# Design review: a nanobody against an Aquimarina heavy-metal-associated domain-containing protein

Target sequence: MKNVIRIIILLILFSCNHIKKEKRVLIQKKGDAVMVVNIPKAACKKCQRIIEEGLQNESGVQQSILDLHTKRLSVVYTPEETSSEILGTTIEKLAKQIPCK

Starting nanobody (VHH) sequence: QLQLVETGGGLVKPGGSLRLSCVVSGFTLIDYWMAWVRQAPGKELEWVSSINADLGILYYEDSVKGRFTISTDNAKNTLYLQMSSLKPEDTAVYYCARSRTYSPSNLDLFDHWGQGTQVTVSS

Backbone model:
Amino acid sequence: MKNVIRIIILLILFSCNHIKKEKRVLIQKKGDAVMVVNIPKAACKKCQRIIEEGLQNESGVQQSILDLHTKRLSVVYTPEETSSEILGTTIEKLAKQIPCK
Amino acid sequence: QLQLVETGGGLVKPGGSLRLSCVVSGFTLIDYWMAWVRQAPGKELEWVSSINADLGILYYEDSVKGRFTISTDNAKNTLYLQMSSLKPEDTAVYYCARSRTYSPSNLDLFDHWGQGTQVTVSS
Repeated sequence: MKNVIRIIILLILFSCNHIKKEKRVLIQKKGDAVMVVNIPKAACKKCQRIIEEGLQNESGVQQSILDLHTKRLSVVYTPEETSSEILGTTIEKLAKQIPCK
Repeated sequence: QLQLVETGGGLVKPGGSLRLSCVVSGFTLIDYWMAWVRQAPGKELEWVSSINADLGILYYEDSVKGRFTISTDNAKNTLYLQMSSLKPEDTAVYYCARSRTYSPSNLDLFDHWGQGTQVTVSS
């Protein structure tokens, strides 16, 4: 029992140090643009889902990836259909909805 | 009565660091987008970084990513720009500015500006 407790404590410490890296890569087609935003408060998968799904519903967004390790949001978009200013407004609205504070 | 006052500029060698400060008065900085904008000798104004401190949203121009950090001390109503790994091309007058919206491509949306602080990166 004493050795199991020590192993559990050690595993908990190592688990805190193993944040999975983002495996998805951005795919930018010719004519598309990329917008990058730092959102330090967006630290959880629920925050990731809210922001990515909300952006996916926007016209002109081809891809959005919120990297939970870096807290960096990348958005690939078509400049003829939207702009960084329009998407910035959408990101503000989505950031008000995230539960991470 | 509305003021933005930049300090912290100076002469620094390449690879060095500086921290710029912008003390605001007459408004609460968390109610607005705050930005740093710079003008190099003979060049147009160039947006550097923006922050919405209420929402925790930060933007950086590509050439300063990883070297500059925008932040605030909300209790002191002060905006900061921590600059590191400075290069000669970072030489400019740095302005603190306020806007209701995030708009790096339209500097006319910044409705209040500070006087600027000179940063010179030279051997």

The site considered here comprised a target strand from Met35 to Asn38, a loop from Ile39 to Lys41, and a helical face bearing Ser84, Glu85, Gly88, Ile91, Glu92, Ala95 and Lys96. Numbering runs sequentially along each chain and follows no antibody scheme.

All structures and binding changes described here were computed predictions, not laboratory observations. Each variant was made from, and compared with, the best design up to that point, called the working design. At first this was the starting nanobody, which could not be placed on the target with confidence.

## The binder's CDR3

The first variant carried Ser103Asp, which put a negative charge in place of a serine with no established contacts. As far as predicted binding went, the mutation was detrimental. The binder's placement remained uncertain, so contacts could not explain the loss.

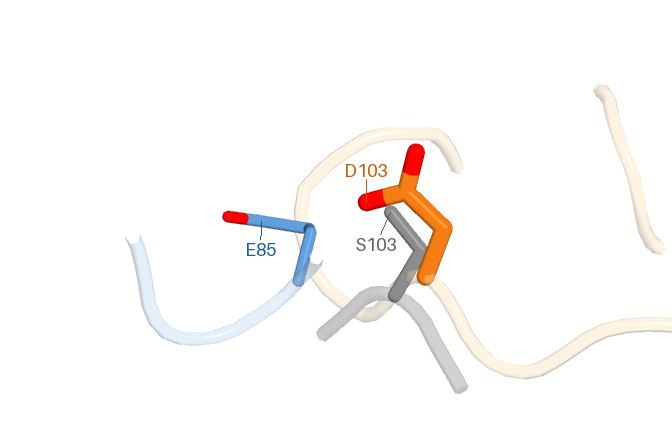
Ser103Asp is shown with target Glu85, with the old side chain in gray, the new one in orange and the target in blue. Dashes in these pictures mark polar contacts in a single prediction; the discussion ignores those that don't recur across predictions.

Tyr102His put a smaller, more polar ring at the neighboring position, whose partners were also unknown. The thing to know about this mutation is that it weakened the modelled interaction. No dependable structure emerged to show why.

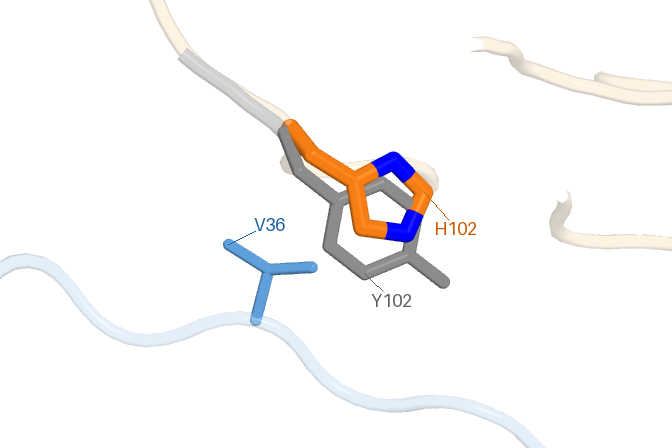
Tyr102His is shown with target Val36, the old binder laid onto the new pose.

Tyr102Lys exchanged the same tyrosine for a flexible, positively charged side chain. Given this mutation, predicted binding to the target dropped. The complex was again unresolved, leaving open whether the charge or the missing ring mattered.

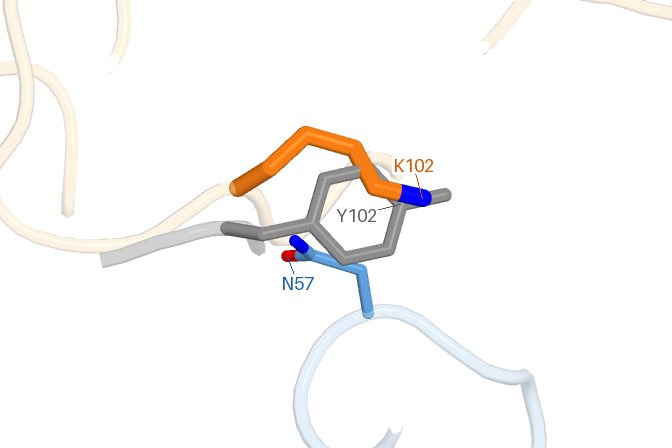
Tyr102Lys is shown with target Asn57, the old binder superimposed on the new pose.

Tyr102Ser kept a hydroxyl but removed the ring. In silico, it lowered affinity for the target. No contacts could be trusted, though the substitutions together suggested that position 102 preferred a large, mostly nonpolar ring.

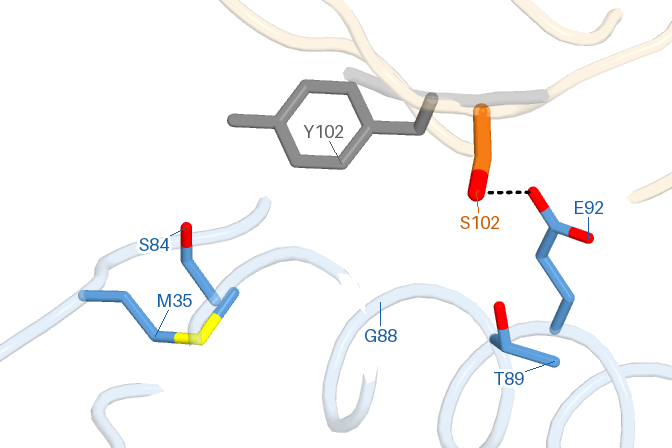
Tyr102Ser is shown with target Met35, Ser84, Gly88, Thr89 and Glu92.

## The binder's CDR2 and the target's strand and loop

Ile57Leu, again made on the starting sequence, replaced an isoleucine of undetermined contacts with its isomer. This mutation within CDR2 strongly favored predicted binding, and the variant became the working design.

The complex was now well defined, with Leu57 resting against target Val37 in the strand, Ile39 in the loop, and Ile91, Glu92 and Ala95 in the helix. Isoleucine branches beside the backbone, whereas leucine branches one carbon farther out. Since their size and hydrophobicity are nearly equal, the gain probably came from a better match to the shape of this largely nonpolar patch.

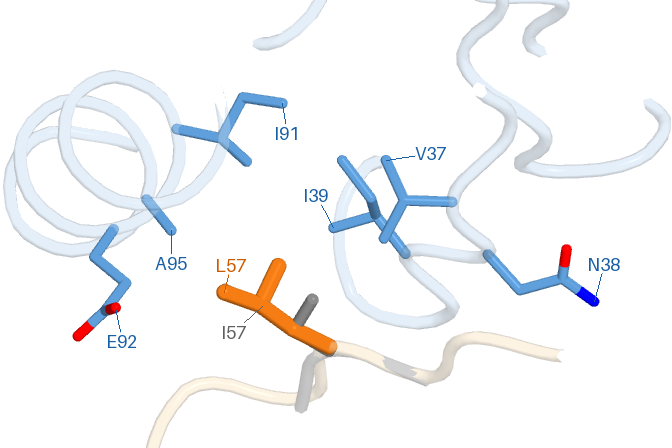
Ile57Leu is shown with target Val37, Asn38, Ile39, Ile91, Glu92 and Ala95.

Leu58Met altered a residue that lay against target Pro40 and shared a backbone-to-backbone hydrogen bond with target Asn38. For this variant, binding was expected to be far weaker than the working design's. The binder no longer had a reliable placement. Methionine's flexible, unbranched chain may have supported the backbone pairing less well than leucine did.

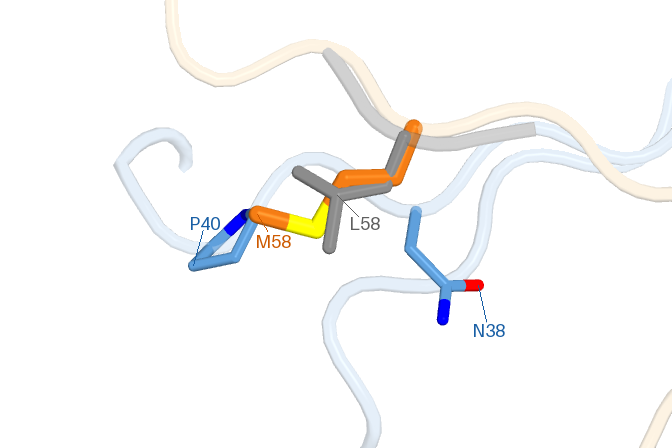
Leu58Met is shown with target Asn38 and Pro40.

Gly56Trp added a bulky side chain where glycine had only grazed target Asn38, Ile39, Pro40 and Lys41. Where computed binding was concerned, the mutation was detrimental. The tryptophan did pack against target Pro40 and Lys41, so the contacts alone did not explain the loss. Accommodating so large a ring may have cost more than the packing returned.

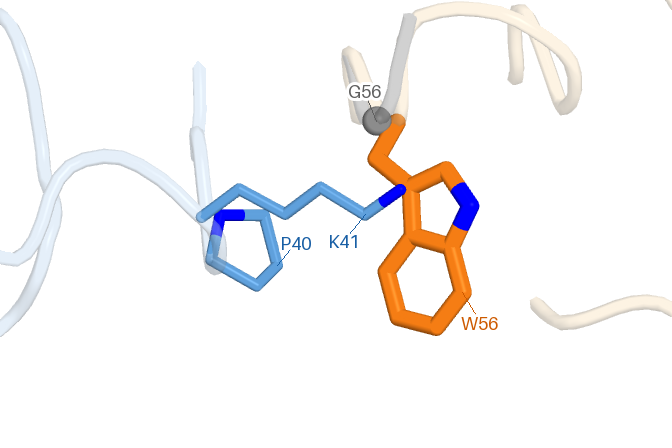
Gly56Trp is shown with target Pro40 and Lys41.

Gly56Asp placed a short acidic side chain at the same lightly engaged position. The point to note is that it left the predicted interaction about the same, and it was not carried forward. The aspartate met target Pro40 and Lys41, while binder Asp54 lost its backbone hydrogen bond to that lysine. The gain and the loss may have cancelled.

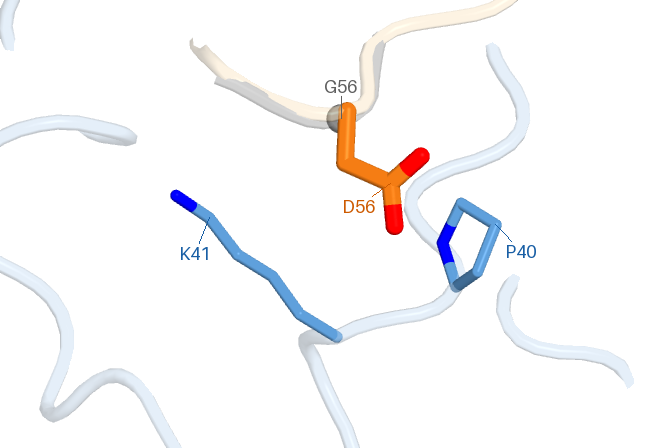
Gly56Asp is shown with target Pro40 and Lys41.

Leu58Ile moved the branch point of the leucine that paired with target Asn38 and touched Pro40. With this mutation, modelled binding fell. Isoleucine kept the backbone hydrogen bond and packed against both target residues, so no missing contact accounted for the result. Branching next to the backbone possibly made the fit less comfortable.

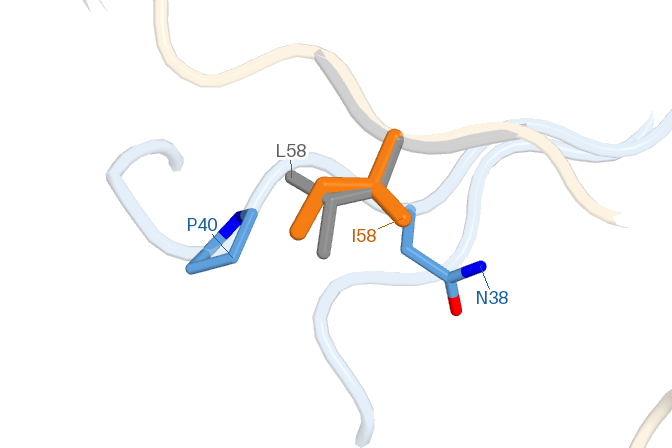
Leu58Ile is shown with target Asn38 and Pro40.

Tyr59Trp enlarged an aromatic residue that sat against target Met35 and Val37. In silico, it sharply lowered affinity. The binding geometry became uncertain, perhaps because the wider indole could not fit where tyrosine had met the strand.

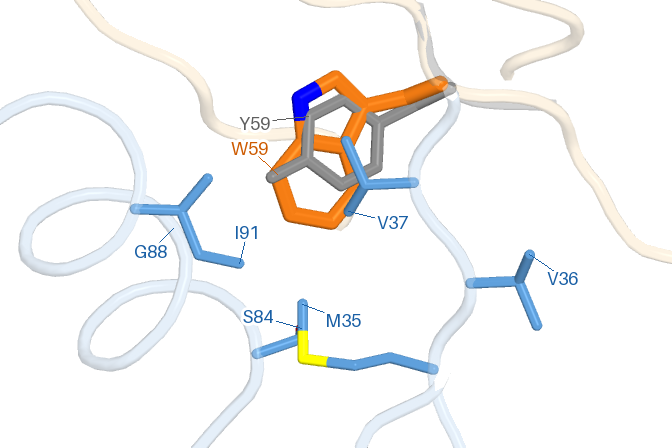
Tyr59Trp is shown with target Met35, Val36, Val37, Ser84, Gly88 and Ile91.

Leu58Gly removed the side chain that had leaned on target Pro40. This mutation within the binding region heavily disfavored predicted binding, and no convincing arrangement remained. Glycine could in principle still pair with target Asn38, but lost packing and a looser backbone probably undermined that bond.

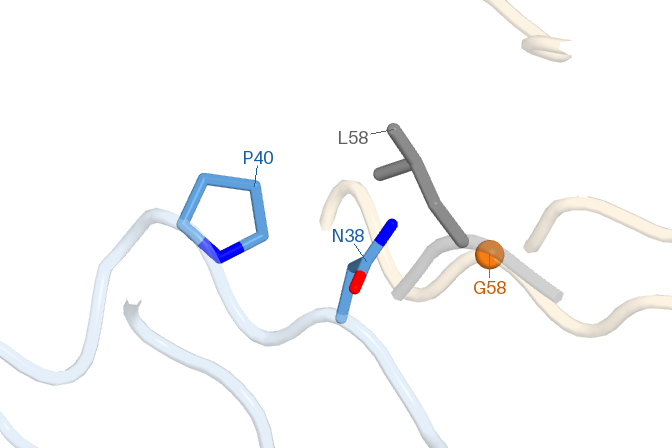
Leu58Gly is shown with target Asn38 and Pro40.

Asp54Met put a longer, uncharged side chain on the residue that made a backbone hydrogen bond to target Lys41. Expected binding for this variant was much weaker than the working design's. The hydrogen bond survived, but binder Leu57 lost contact with target Val37. Aspartate may have helped shape CDR2 so that Leu57 seated fully, and its charge may also have suited the nearby lysine.

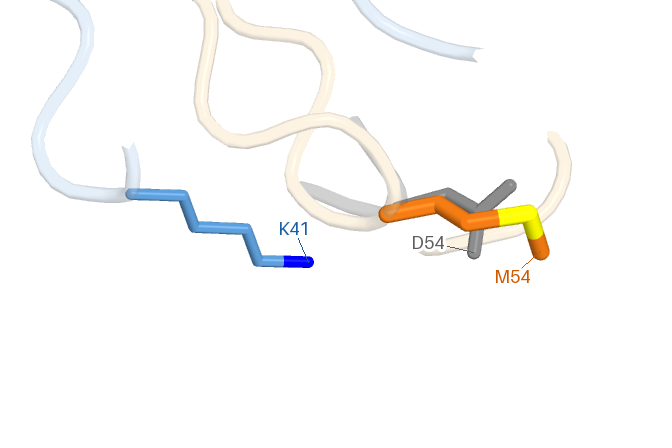
Asp54Met is shown with target Lys41.

Leu57Phe introduced an aromatic ring where leucine touched target Val37, Ile39, Ile91, Glu92 and Ala95. The thing to know here is that the computed interaction weakened greatly. The binder could no longer be positioned reliably, suggesting that the ring was too large or too rigid for the space between strand and helix.

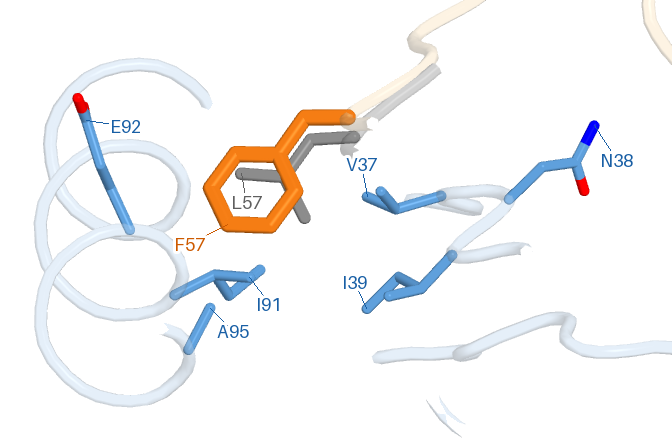
Leu57Phe is shown with target Val37, Asn38, Ile39, Ile91, Glu92 and Ala95.

Leu57Val shortened the side chain facing that same patch. Given this mutation, predicted binding dropped steeply, and the complex was poorly defined. Valine branches beside the backbone, as the original isoleucine did, so the patch appeared to need leucine's forked tip at leucine's reach.

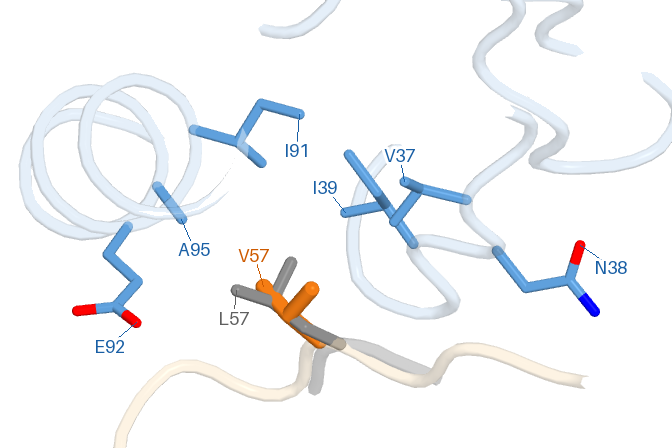
Leu57Val is shown with target Val37, Asn38, Ile39, Ile91, Glu92 and Ala95.

## Around Glu92 on the target's helix

Trp33Tyr changed a CDR1 residue that both packed against target Glu92 and hydrogen-bonded to it. In silico, it raised affinity, and it joined Ile57Leu in the working design.

Tyrosine kept both kinds of contact with target Glu92. Elsewhere, binder Tyr102 gained packing against target Met35 and Ser84, while binder Leu57 gave up target Ala95. The smaller ring may have let the nanobody settle differently, bringing CDR3 closer while still offering the glutamate a hydrogen-bond donor.

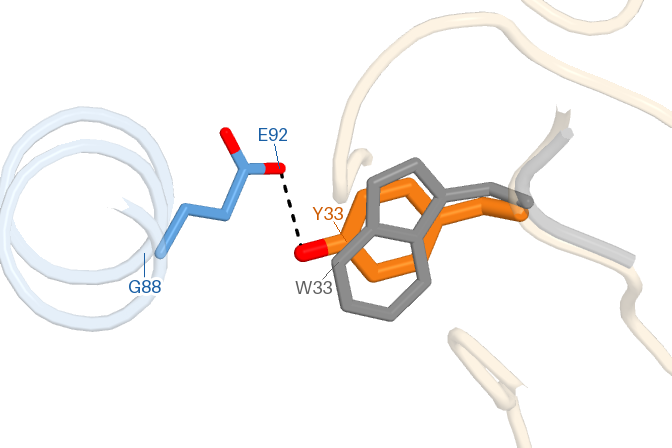
Trp33Tyr is shown with target Gly88 and Glu92.

Leu55Asp placed a carboxylate where a CDR2 leucine had lain against target Glu92 and Lys96. In the model, this mutation strongly disfavored binding, and it left no trustworthy pose. Leucine had probably covered the nonpolar stems of those charged side chains. Aspartate would lose that packing, and repulsion from the glutamate could outweigh any attraction to the lysine.

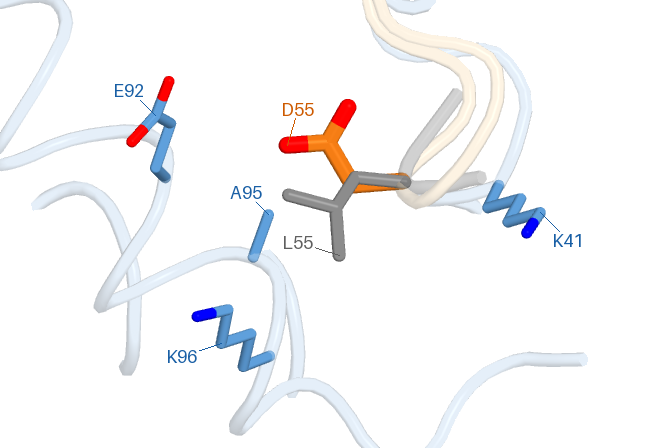
Leu55Asp is shown with target Lys41, Glu92, Ala95 and Lys96, the variant laid onto the earlier design's pose.

## Around Met35 on the target's strand

Tyr59Glu replaced the ring resting on target Met35 and Val37 with an acidic side chain. For this variant, binding was expected to be far weaker than the working design's. Its contacts could not be established, but a charge would likely be a poor partner for those hydrophobic residues. Together with Tyr59Trp, this suggested that both ring size and nonpolar surface mattered.

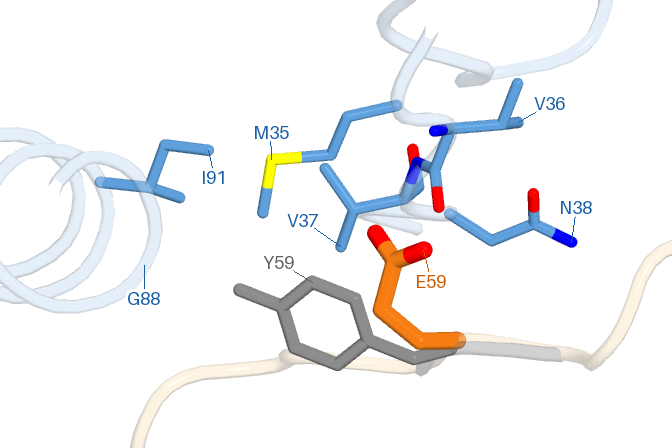
Tyr59Glu is shown with target Met35, Val36, Val37, Asn38, Gly88 and Ile91, the variant superimposed on the earlier design's pose.

Tyr102Phe removed the hydroxyl from the CDR3 ring that now touched target Met35 and Ser84. As far as predicted binding went, it was about neutral, and tyrosine was retained. Phenylalanine kept the same partners, implying that the ring did the work and the hydroxyl added little.

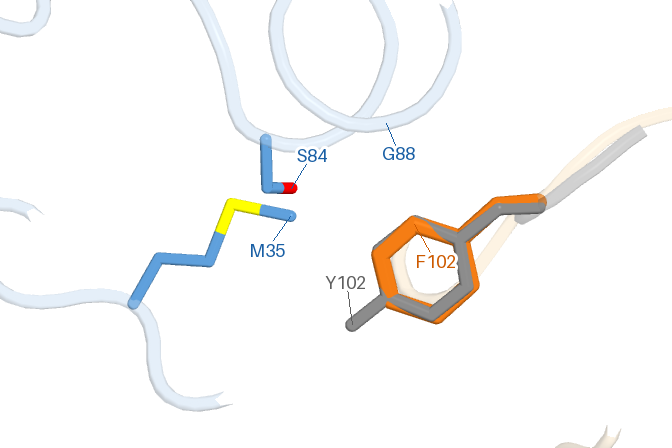
Tyr102Phe is shown with target Met35, Ser84 and Gly88.

## The interface as a whole

The best design carried Trp33Tyr and Ile57Leu. It had a confidently modelled interface and was predicted to bind far better than the starting nanobody.

Final sequence: QLQLVETGGGLVKPGGSLRLSCVVSGFTLIDYYMAWVRQAPGKELEWVSSINADLGLLYYEDSVKGRFTISTDNAKNTLYLQMSSLKPEDTAVYYCARSRTYSPSNLDLFDHWGQGTQVTVSS

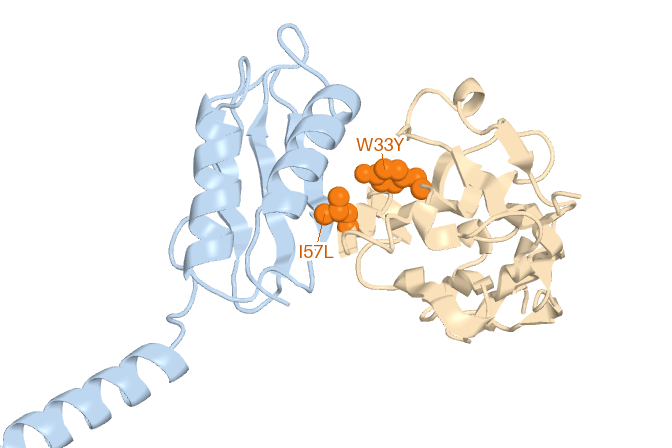
The final complex is shown with the target in pale blue, the binder in pale orange, and the side chains from Trp33Tyr and Ile57Leu as orange spheres.

The predictions favored an interface centered on the binder's CDR2, with closely matched side-chain shapes. They preferred leucine at 57 between the target's strand and helix, leucine at 58 against target Pro40 with its backbone paired to Asn38, and tyrosine at 59 on target Met35 and Val37. They also favored keeping Asp54 beside target Lys41 and the nonpolar Leu55 across target Glu92 and Lys96.

Outside CDR2, they favored tyrosine at 33 as a hydrogen-bond partner for target Glu92, and tyrosine or phenylalanine at 102 against target Met35 and Ser84. Binder Pro104 packed against target Glu85, binder Ser105 hydrogen-bonded to it, and framework Lys65 touched target Val36, although these positions were never varied.

The predictions argued against larger rings at 57 and 59, tryptophan at 56, branching beside the backbone at 57 and 58, methionine at 54 or 58, and glycine at 58. Acidic residues were disfavored at 55 and 59, though aspartate was tolerated at 56. Aspartate at 103 and histidine, lysine or serine at 102 also fared worse, but they were tested only in the starting nanobody, whose placement was uncertain.